The target is integration host factor subunit alpha from Thermodesulfobacteriota: MRPKTFTKRELARRLHERFGFSERSMYRLVEVLLEEIKTALERGEEVKIVHFGSFRVHYRKPRRGVNPRTGEPMIIPGAKTVLFRAAPTLKASLHAQE

The starting binder is a nanobody, numbered sequentially along its chain: QVQLQESGGGLVQAGGSLRLSCAVSGSSFLSLIEGWYRQAPGKQREFVASIDIFGDTRYRDSVKGRFTISRDNAKNTVYLQMNSLKPEDTAVYYCNAFAIASGLPFYIYDYWGQGTQVTVSS

Here is the predicted structure of the unmutated complex.
């Protein structure tokens, strides 16, 4: 059985229920929000959502490794990643369900 | 820090008009949805009007045709023009904004004003 996934469409539906604008408009609004977050992260800015958490860009350094197909040494190139850190209030609300 | 402040409330006779203003103070922000809510004593807060980032508007049925929400982006101000006021419109009116405040860090928050009293006498 596949786990349930909360999607952009489900979020738009809930925003429609809360604010009364069409689901189509709320889907577009969600896309505007995500584009603003993406643009901020591309500039290296931290994105903080109060009472929810934060997103930040993390740089993983290049490192030595081995080629899993050949066993020979290789350099694993560095990469940017995005890390999420839950706010204390979010962590507390998750524990309240126990 | 973003703050919302309502003004323009007061006492008016039935059939009269008022214009409420909601001024936003603070640094750069992008409002996704702004709205007006009201609460009469002993009642739950209720929706009055809203405007989204695309300019689409919605109204509570009982105020359609009498109230108009609008936004002046240059002044960072949302207005509620209230015409043909009735005693049942008496309430504290709150402005609300769901908005992104730009900066470092980047904040997304649901903002509320402190309210302005509107009283409509018979």
């Amino acid at each position: 059985m596949r786990p349930k996934t909360f999607t952009k469409r489900e979020l738009a539906r809930r925003l429609h229920e809360r604010f009364g604008f069409s689901e189509r408009s709320m889907y577009r609004l969600v896309e505007v929000l995500l584009e603003e977050i993406k643009t901020a992260l591309e500039r290296g800015e931290e994105v903080k959502i109060v009472h929810f958490g934060s997103f930040r860009v993390h740089y993983r350094k290049p490192r030595r490794g081995v080629n899993p197909r050949t066993g020979e040494p290789m350099i694993i190139p560095g990469a940017k990643t995005v890390l999420f850190r839950a706010a204390p209030t979010l962590k507390a609300s998750l524990h309240a369900q126990e | 820090q973003v703050q919302l402040q309502e003004s323009g409330g007061g006492l008016v006779q039935a059939g009269g008009s008022l214009r409420l203003s909601c001024a936003v103070s603070g640094s750069s922000f992008l409002s996704l949805i702004e709205g007006w809510y009201r609460q009469a004593p002993g009642k739950q807060r209720e929706f009055v009007a809203s405007i989204d980032i695309f300019g689409d508007t919605r109204y509570r049925d009982s105020v359609k045709g009498r109230f108009t929400i609008s936004r002046d982006n240059a002044k960072n101000t949302v207005y509620l023009q209230m015409n043909s006021l009735k005693p049942e419109d008496t309430a504290v009116y709150y402005c609300n904004a769901f908005a992104i405040a730009s900066g470092l860090p980047f904040y997304i928050y649901d903002y509320w004003g402190q309210g302005t009293q509107v009283t409509v006498s018979s």

The site has a helical face, where the target's Phe19, Phe21, Leu29, Val32 and Leu33 offer hydrophobic surface to the nanobody's three binding loops, CDR1 to CDR3. Beside it, CDR3 hydrogen-bonds to the backbone of the target's Glu46 and Lys48. All structures and outcomes here are computed, not measured. Each mutant is compared with the parent sequence, the best design up to that point.

Asp52Leu in CDR2 is predicted to bind better. Aspartate touches only the target's Phe21, whereas leucine also reaches Met26. Removing a charge from this oily patch probably helps, and the mutant becomes the parent sequence.

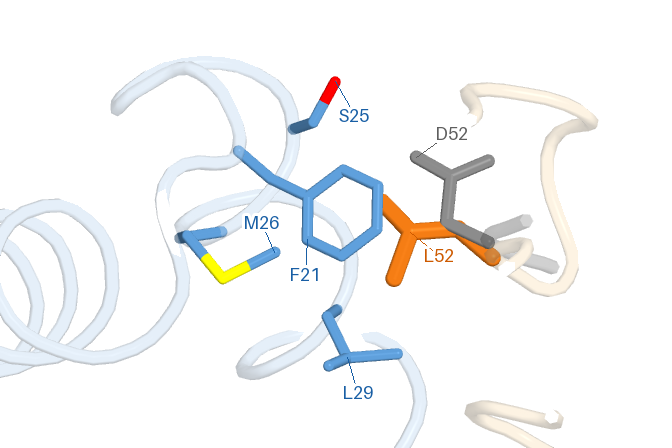
Asp52Leu beside the target's Phe21 and Met26, with the old side chain gray, the new one orange and target residues blue. The close-ups each come from a single predicted structure, whose polar contacts are dashed; the text goes by what most predictions agree on, which may be fewer bonds.

The affinity of the CDR3 mutant Ile100Arg/Phe106Asp is estimated to be far lower than that of the parent sequence. Ile100 had rested against the target's Leu33 and Glu36, and Phe106 against Glu36 and Val47. The mutant cannot be placed reliably on the target, so blaming the new charges is only an inference. Both mutations are discarded.

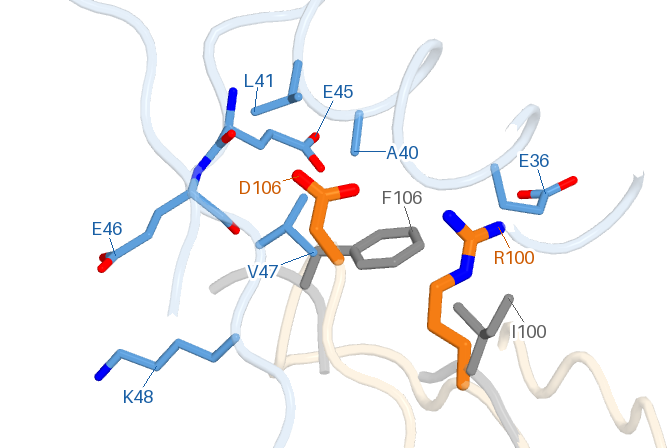
Ile100Arg and Phe106Asp laid onto the earlier design's pose, near the target's Glu36, Glu46 and Val47.

With Phe54Leu in CDR2 and Phe106Leu and Ile108Leu in CDR3, the modelled complex weakens. Position 54 loses the target's Leu29 and Val32, position 106 loses Glu36, and position 108 loses Ile49. This mutant cannot show which loss matters, and the parent sequence stands.

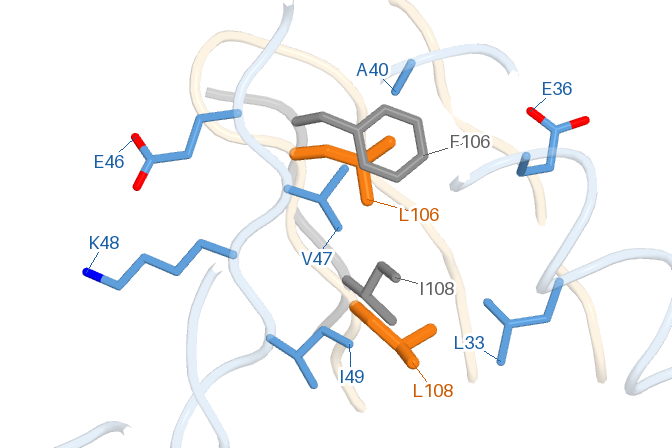
Phe106Leu and Ile108Leu among the target's Leu33, Glu36, Val47 and Ile49.

In mutant Ile100Leu, predicted binding is preserved. Leucine meets the target's Leu33 and Glu36 just as isoleucine does, suggesting that either branching pattern fits. Isoleucine stays.

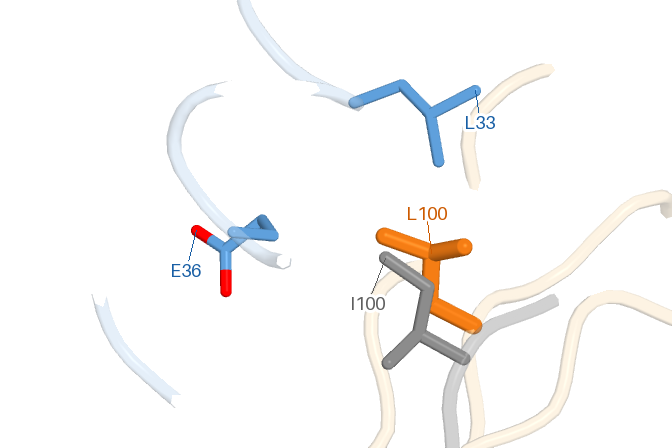
Ile100Leu next to the target's Leu33 and Glu36.

Arg58Leu in CDR2 produces computed binding equivalent to that of the parent sequence. Both side chains lie against the target's Gly20 and Phe21, so arginine's charge appears dispensable. The mutation is not adopted.

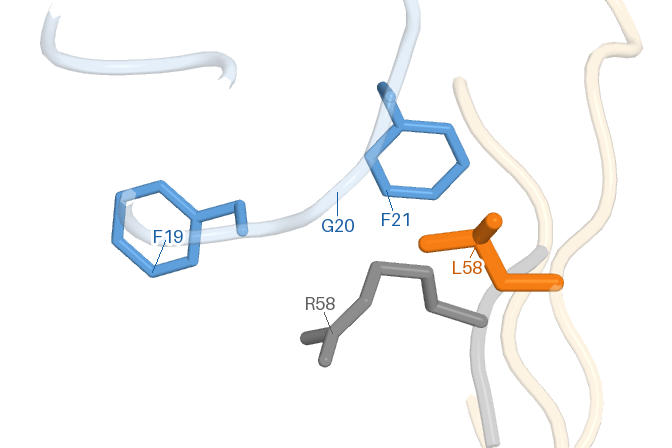
Arg58Leu near the target's Gly20 and Phe21.

Once Ser50Ile in CDR2 and Tyr107Thr in CDR3 are introduced, binding is expected to increase. Serine meets only the target's Phe21, while isoleucine spans Phe19 as well. Threonine merely grazes the target's Lys48 and Val50, which tyrosine had covered. Better coverage of the aromatic pair is a plausible cause, though the mutations are not tested apart. Both enter the parent sequence.

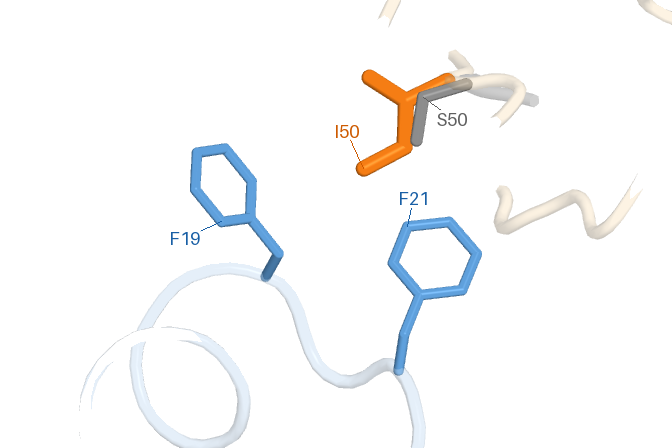
Ser50Ile beside the target's Phe19 and Phe21.

For Phe54Leu alone, the predicted call is far worse. The phenyl ring lies across the target's Arg28, Leu29 and Val32, but leucine retains only Arg28. A broad, flat side chain seems necessary to cover this stretch of helix, and the same loss may explain the earlier triple-leucine result. Phenylalanine is retained.

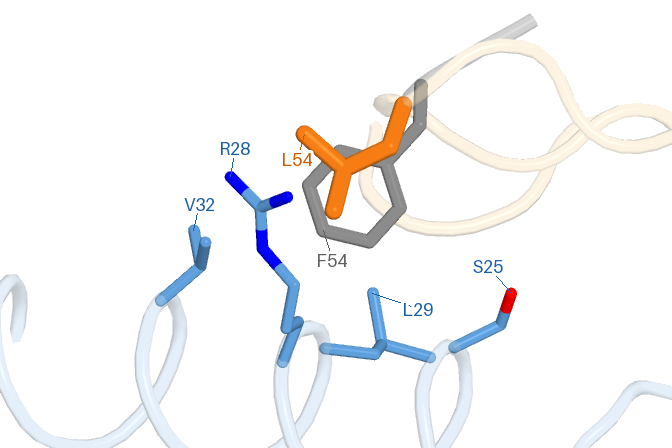
Phe54Leu against the target's Arg28, Leu29 and Val32.

The Ile33Pro/Leu52His/Tyr109Asp mutant has an estimated affinity far below that of the parent sequence. Proline in CDR1 gives up isoleucine's contact with the target's Leu29 and may distort the binder's backbone. Histidine keeps the target's Phe21 but trades Met26 for a hydrogen bond to Ser25, while aspartate in CDR3 puts a charge against the target's Val50. No single mutation can be blamed, and the set is dropped.

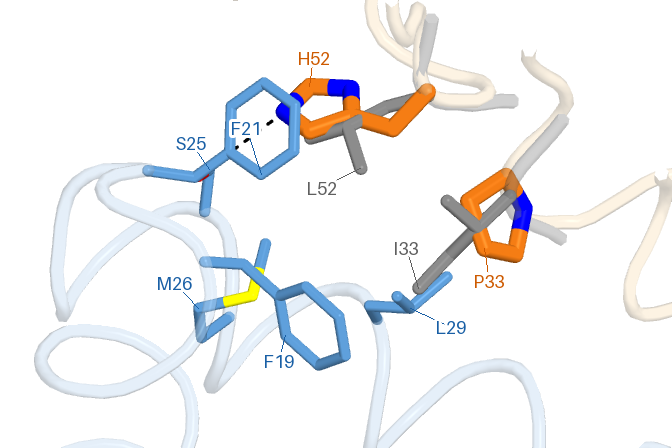
Ile33Pro and Leu52His near the target's Phe21, Ser25, Met26 and Leu29.

Owing to Phe54Ile, the modelled complex weakens greatly. Isoleucine touches the target's Ser25 and Arg28 but, like leucine, misses Leu29 and Val32. Hydrophobicity alone appears insufficient without the ring's reach, so Phe54 remains.

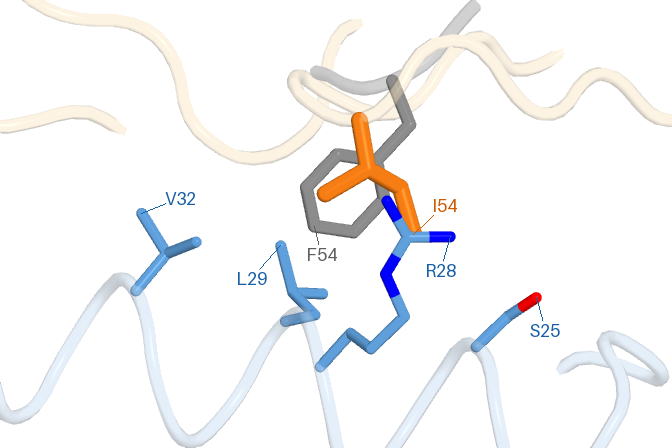
Phe54Ile beside the target's Ser25, Arg28, Leu29 and Val32.

In the single mutant Phe106Leu, predicted binding is enhanced. Leucine leaves the target's Glu36 but keeps Ala40, Val47 and the backbone hydrogen bonds to Glu46 and Lys48. Nearby, the binder's Ile100 regains the target's Leu33, and its Leu104 regains Glu45. A smaller side chain may let CDR3 settle more closely, and this mutant becomes the parent sequence.

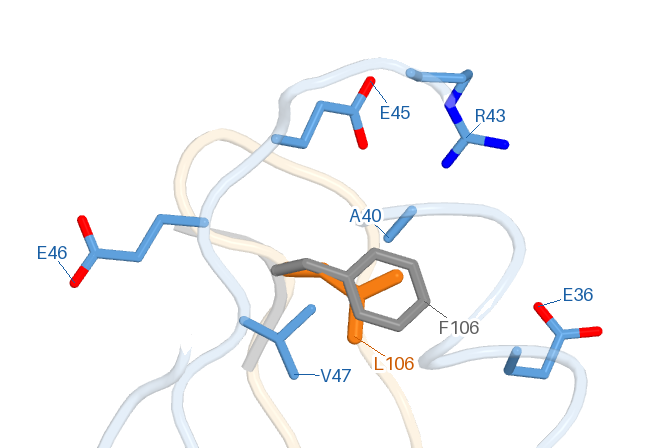
Phe106Leu among the target's Glu36, Ala40, Glu46 and Val47.

Leu104Ser in CDR3 gives about the same computed binding as the parent sequence. Serine lets go of the target's Glu45, suggesting that leucine's contact with this charged loop residue contributes little. The mutation is not carried forward.

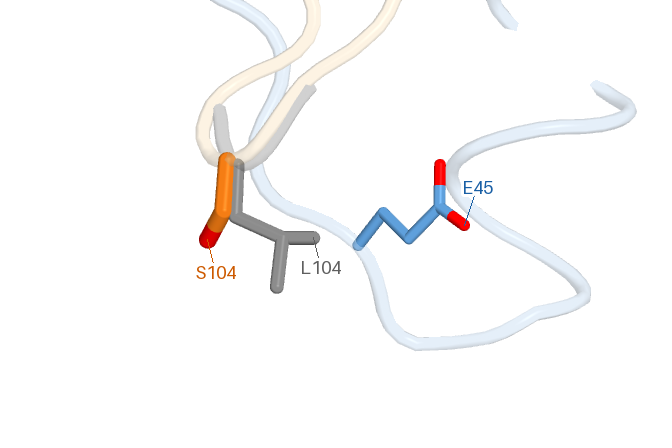
Leu104Ser near the target's Glu45.

With Leu32Tyr in CDR1, binding is expected to decrease. Tyrosine adds the target's Val32 to the Leu29 and Leu33 that leucine touches. However, the binder's Leu106 loses the target's Ala40 and Val47, and its Ile108 loses Leu33. The bulkier ring may gain local contact by displacing CDR3, and leucine is kept.

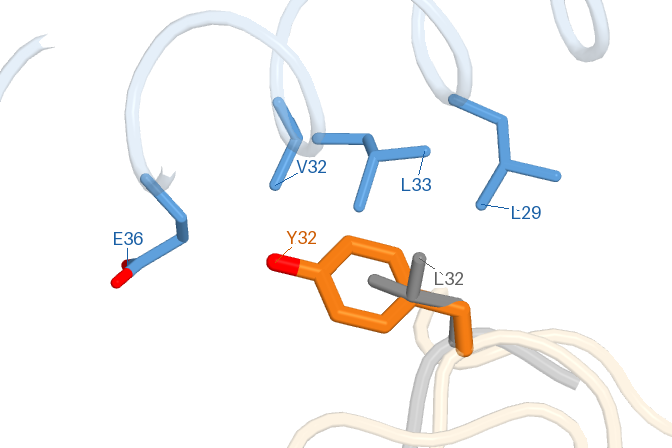
Leu32Tyr against the target's Leu29, Val32 and Leu33.

For Ile33Met/Leu52His/Leu106Val, the predicted call is better. Long, flexible methionine exchanges the target's Leu29 for Phe19, Phe21 and Met26. Histidine now touches both Phe21 and Met26, as leucine did, and valine adds the target's Glu45 while preserving the other contacts at position 106. Methionine makes the largest change in packing, but its contribution is not isolated. All three mutations join the parent sequence.

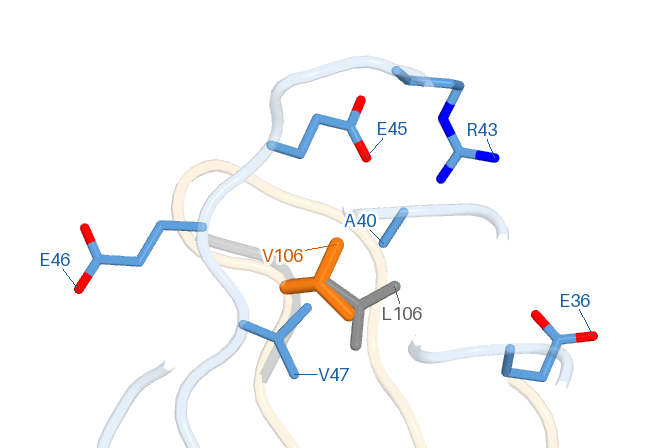
Leu106Val among the target's Ala40, Glu45, Glu46 and Val47.

The affinity of the reversion His52Leu is estimated to be close to that of the parent sequence. Either residue reaches the target's Phe21 and Met26, so histidine is unlikely to explain the preceding gain. The binder's Met33 loses those same partners and its Asp56 gains a hydrogen bond to the target's Ser25, with no clear net effect. Histidine stays.

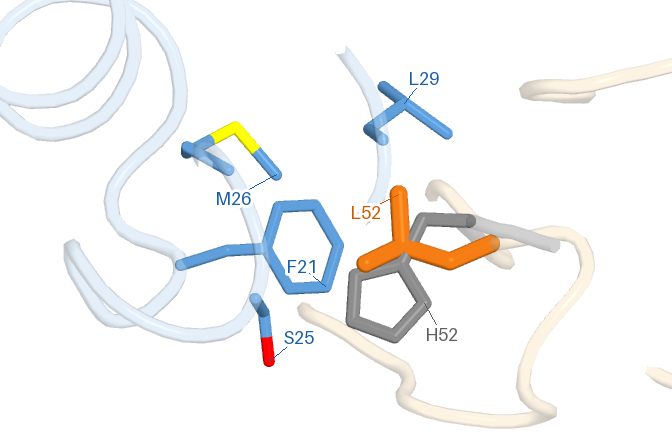
His52Leu beside the target's Phe21 and Met26.

With Ser102Arg and Val106Leu in CDR3, the modelled complex holds as before. Arginine forms a salt bridge to the target's Glu36 where serine had no lasting contact, and leucine keeps Ala40 and Val47 but releases Glu45. The salt bridge may barely repay the cost of shedding water, or the mutations may offset each other. Neither is adopted.

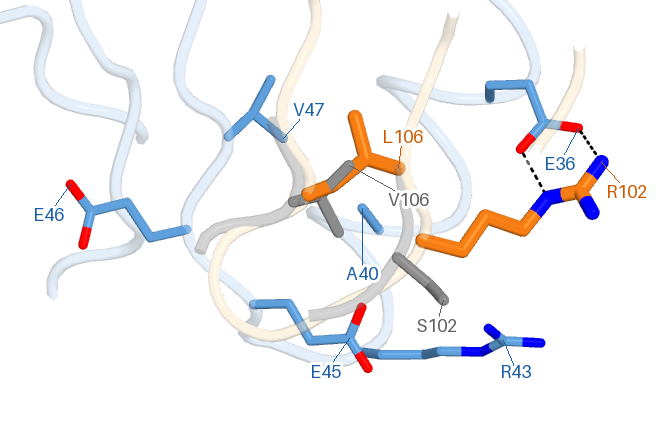
Ser102Arg and Val106Leu near the target's Glu36, Ala40, Glu45 and Val47.

In the CDR3 mutant Asp110Glu, predicted binding is preserved. Neither acidic side chain engages the target consistently, so the extra length presumably has nothing to act on. The parent sequence is unchanged.

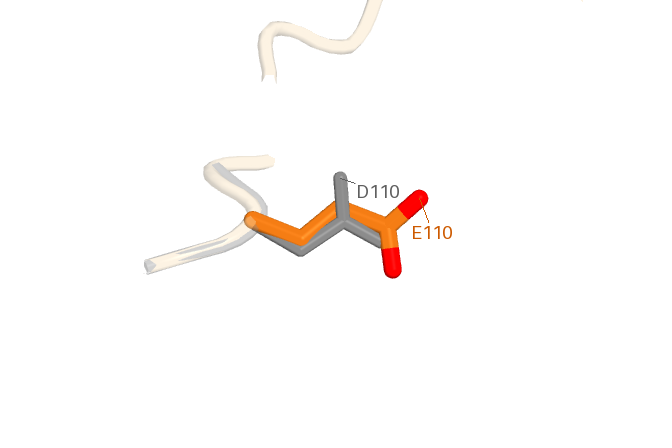
Asp110Glu, with no target residue close enough to be drawn.

The best design overall carries Ile33Met, Ser50Ile, Asp52His, Phe106Val and Tyr107Thr. Its interface is modelled with confidence, and it is predicted to bind far better than the starting nanobody: QVQLQESGGGLVQAGGSLRLSCAVSGSSFLSLMEGWYRQAPGKQREFVAIIHIFGDTRYRDSVKGRFTISRDNAKNTVYLQMNSLKPEDTAVYYCNAFAIASGLPVTIYDYWGQGTQVTVSS

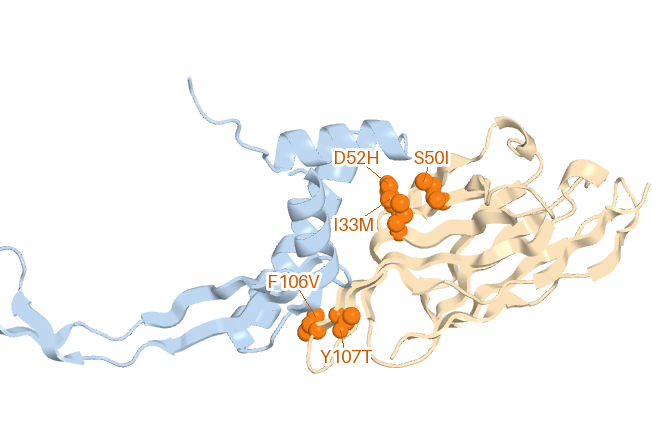
The final complex, with the target pale blue, the binder pale orange and side chains that differ from the start as orange spheres.

Against this target, the predictions favor close, largely hydrophobic coverage of the helical face. Binder position 54 needs its phenyl ring across the target's Arg28, Leu29 and Val32. The target's Phe19, Phe21 and Met26 suit uncharged partners: leucine or histidine at binder position 52 and, on the evidence of combined mutations, methionine at 33 and isoleucine at 50. In CDR3, they favor leucine or valine at 106 and accept isoleucine or leucine at 100. The binder's Val106 and Ile108 anchor the loop to the target's strand through backbone hydrogen bonds, while the substitutions tried at 58, 102, 104 and 110 bring no evident gain.

The predictions argue against leucine or isoleucine at binder position 54, tyrosine at 32 and aspartate at 52. Proline at 33 and charges at 100, 106 or 109 are also suspect, although each is seen only alongside other mutations.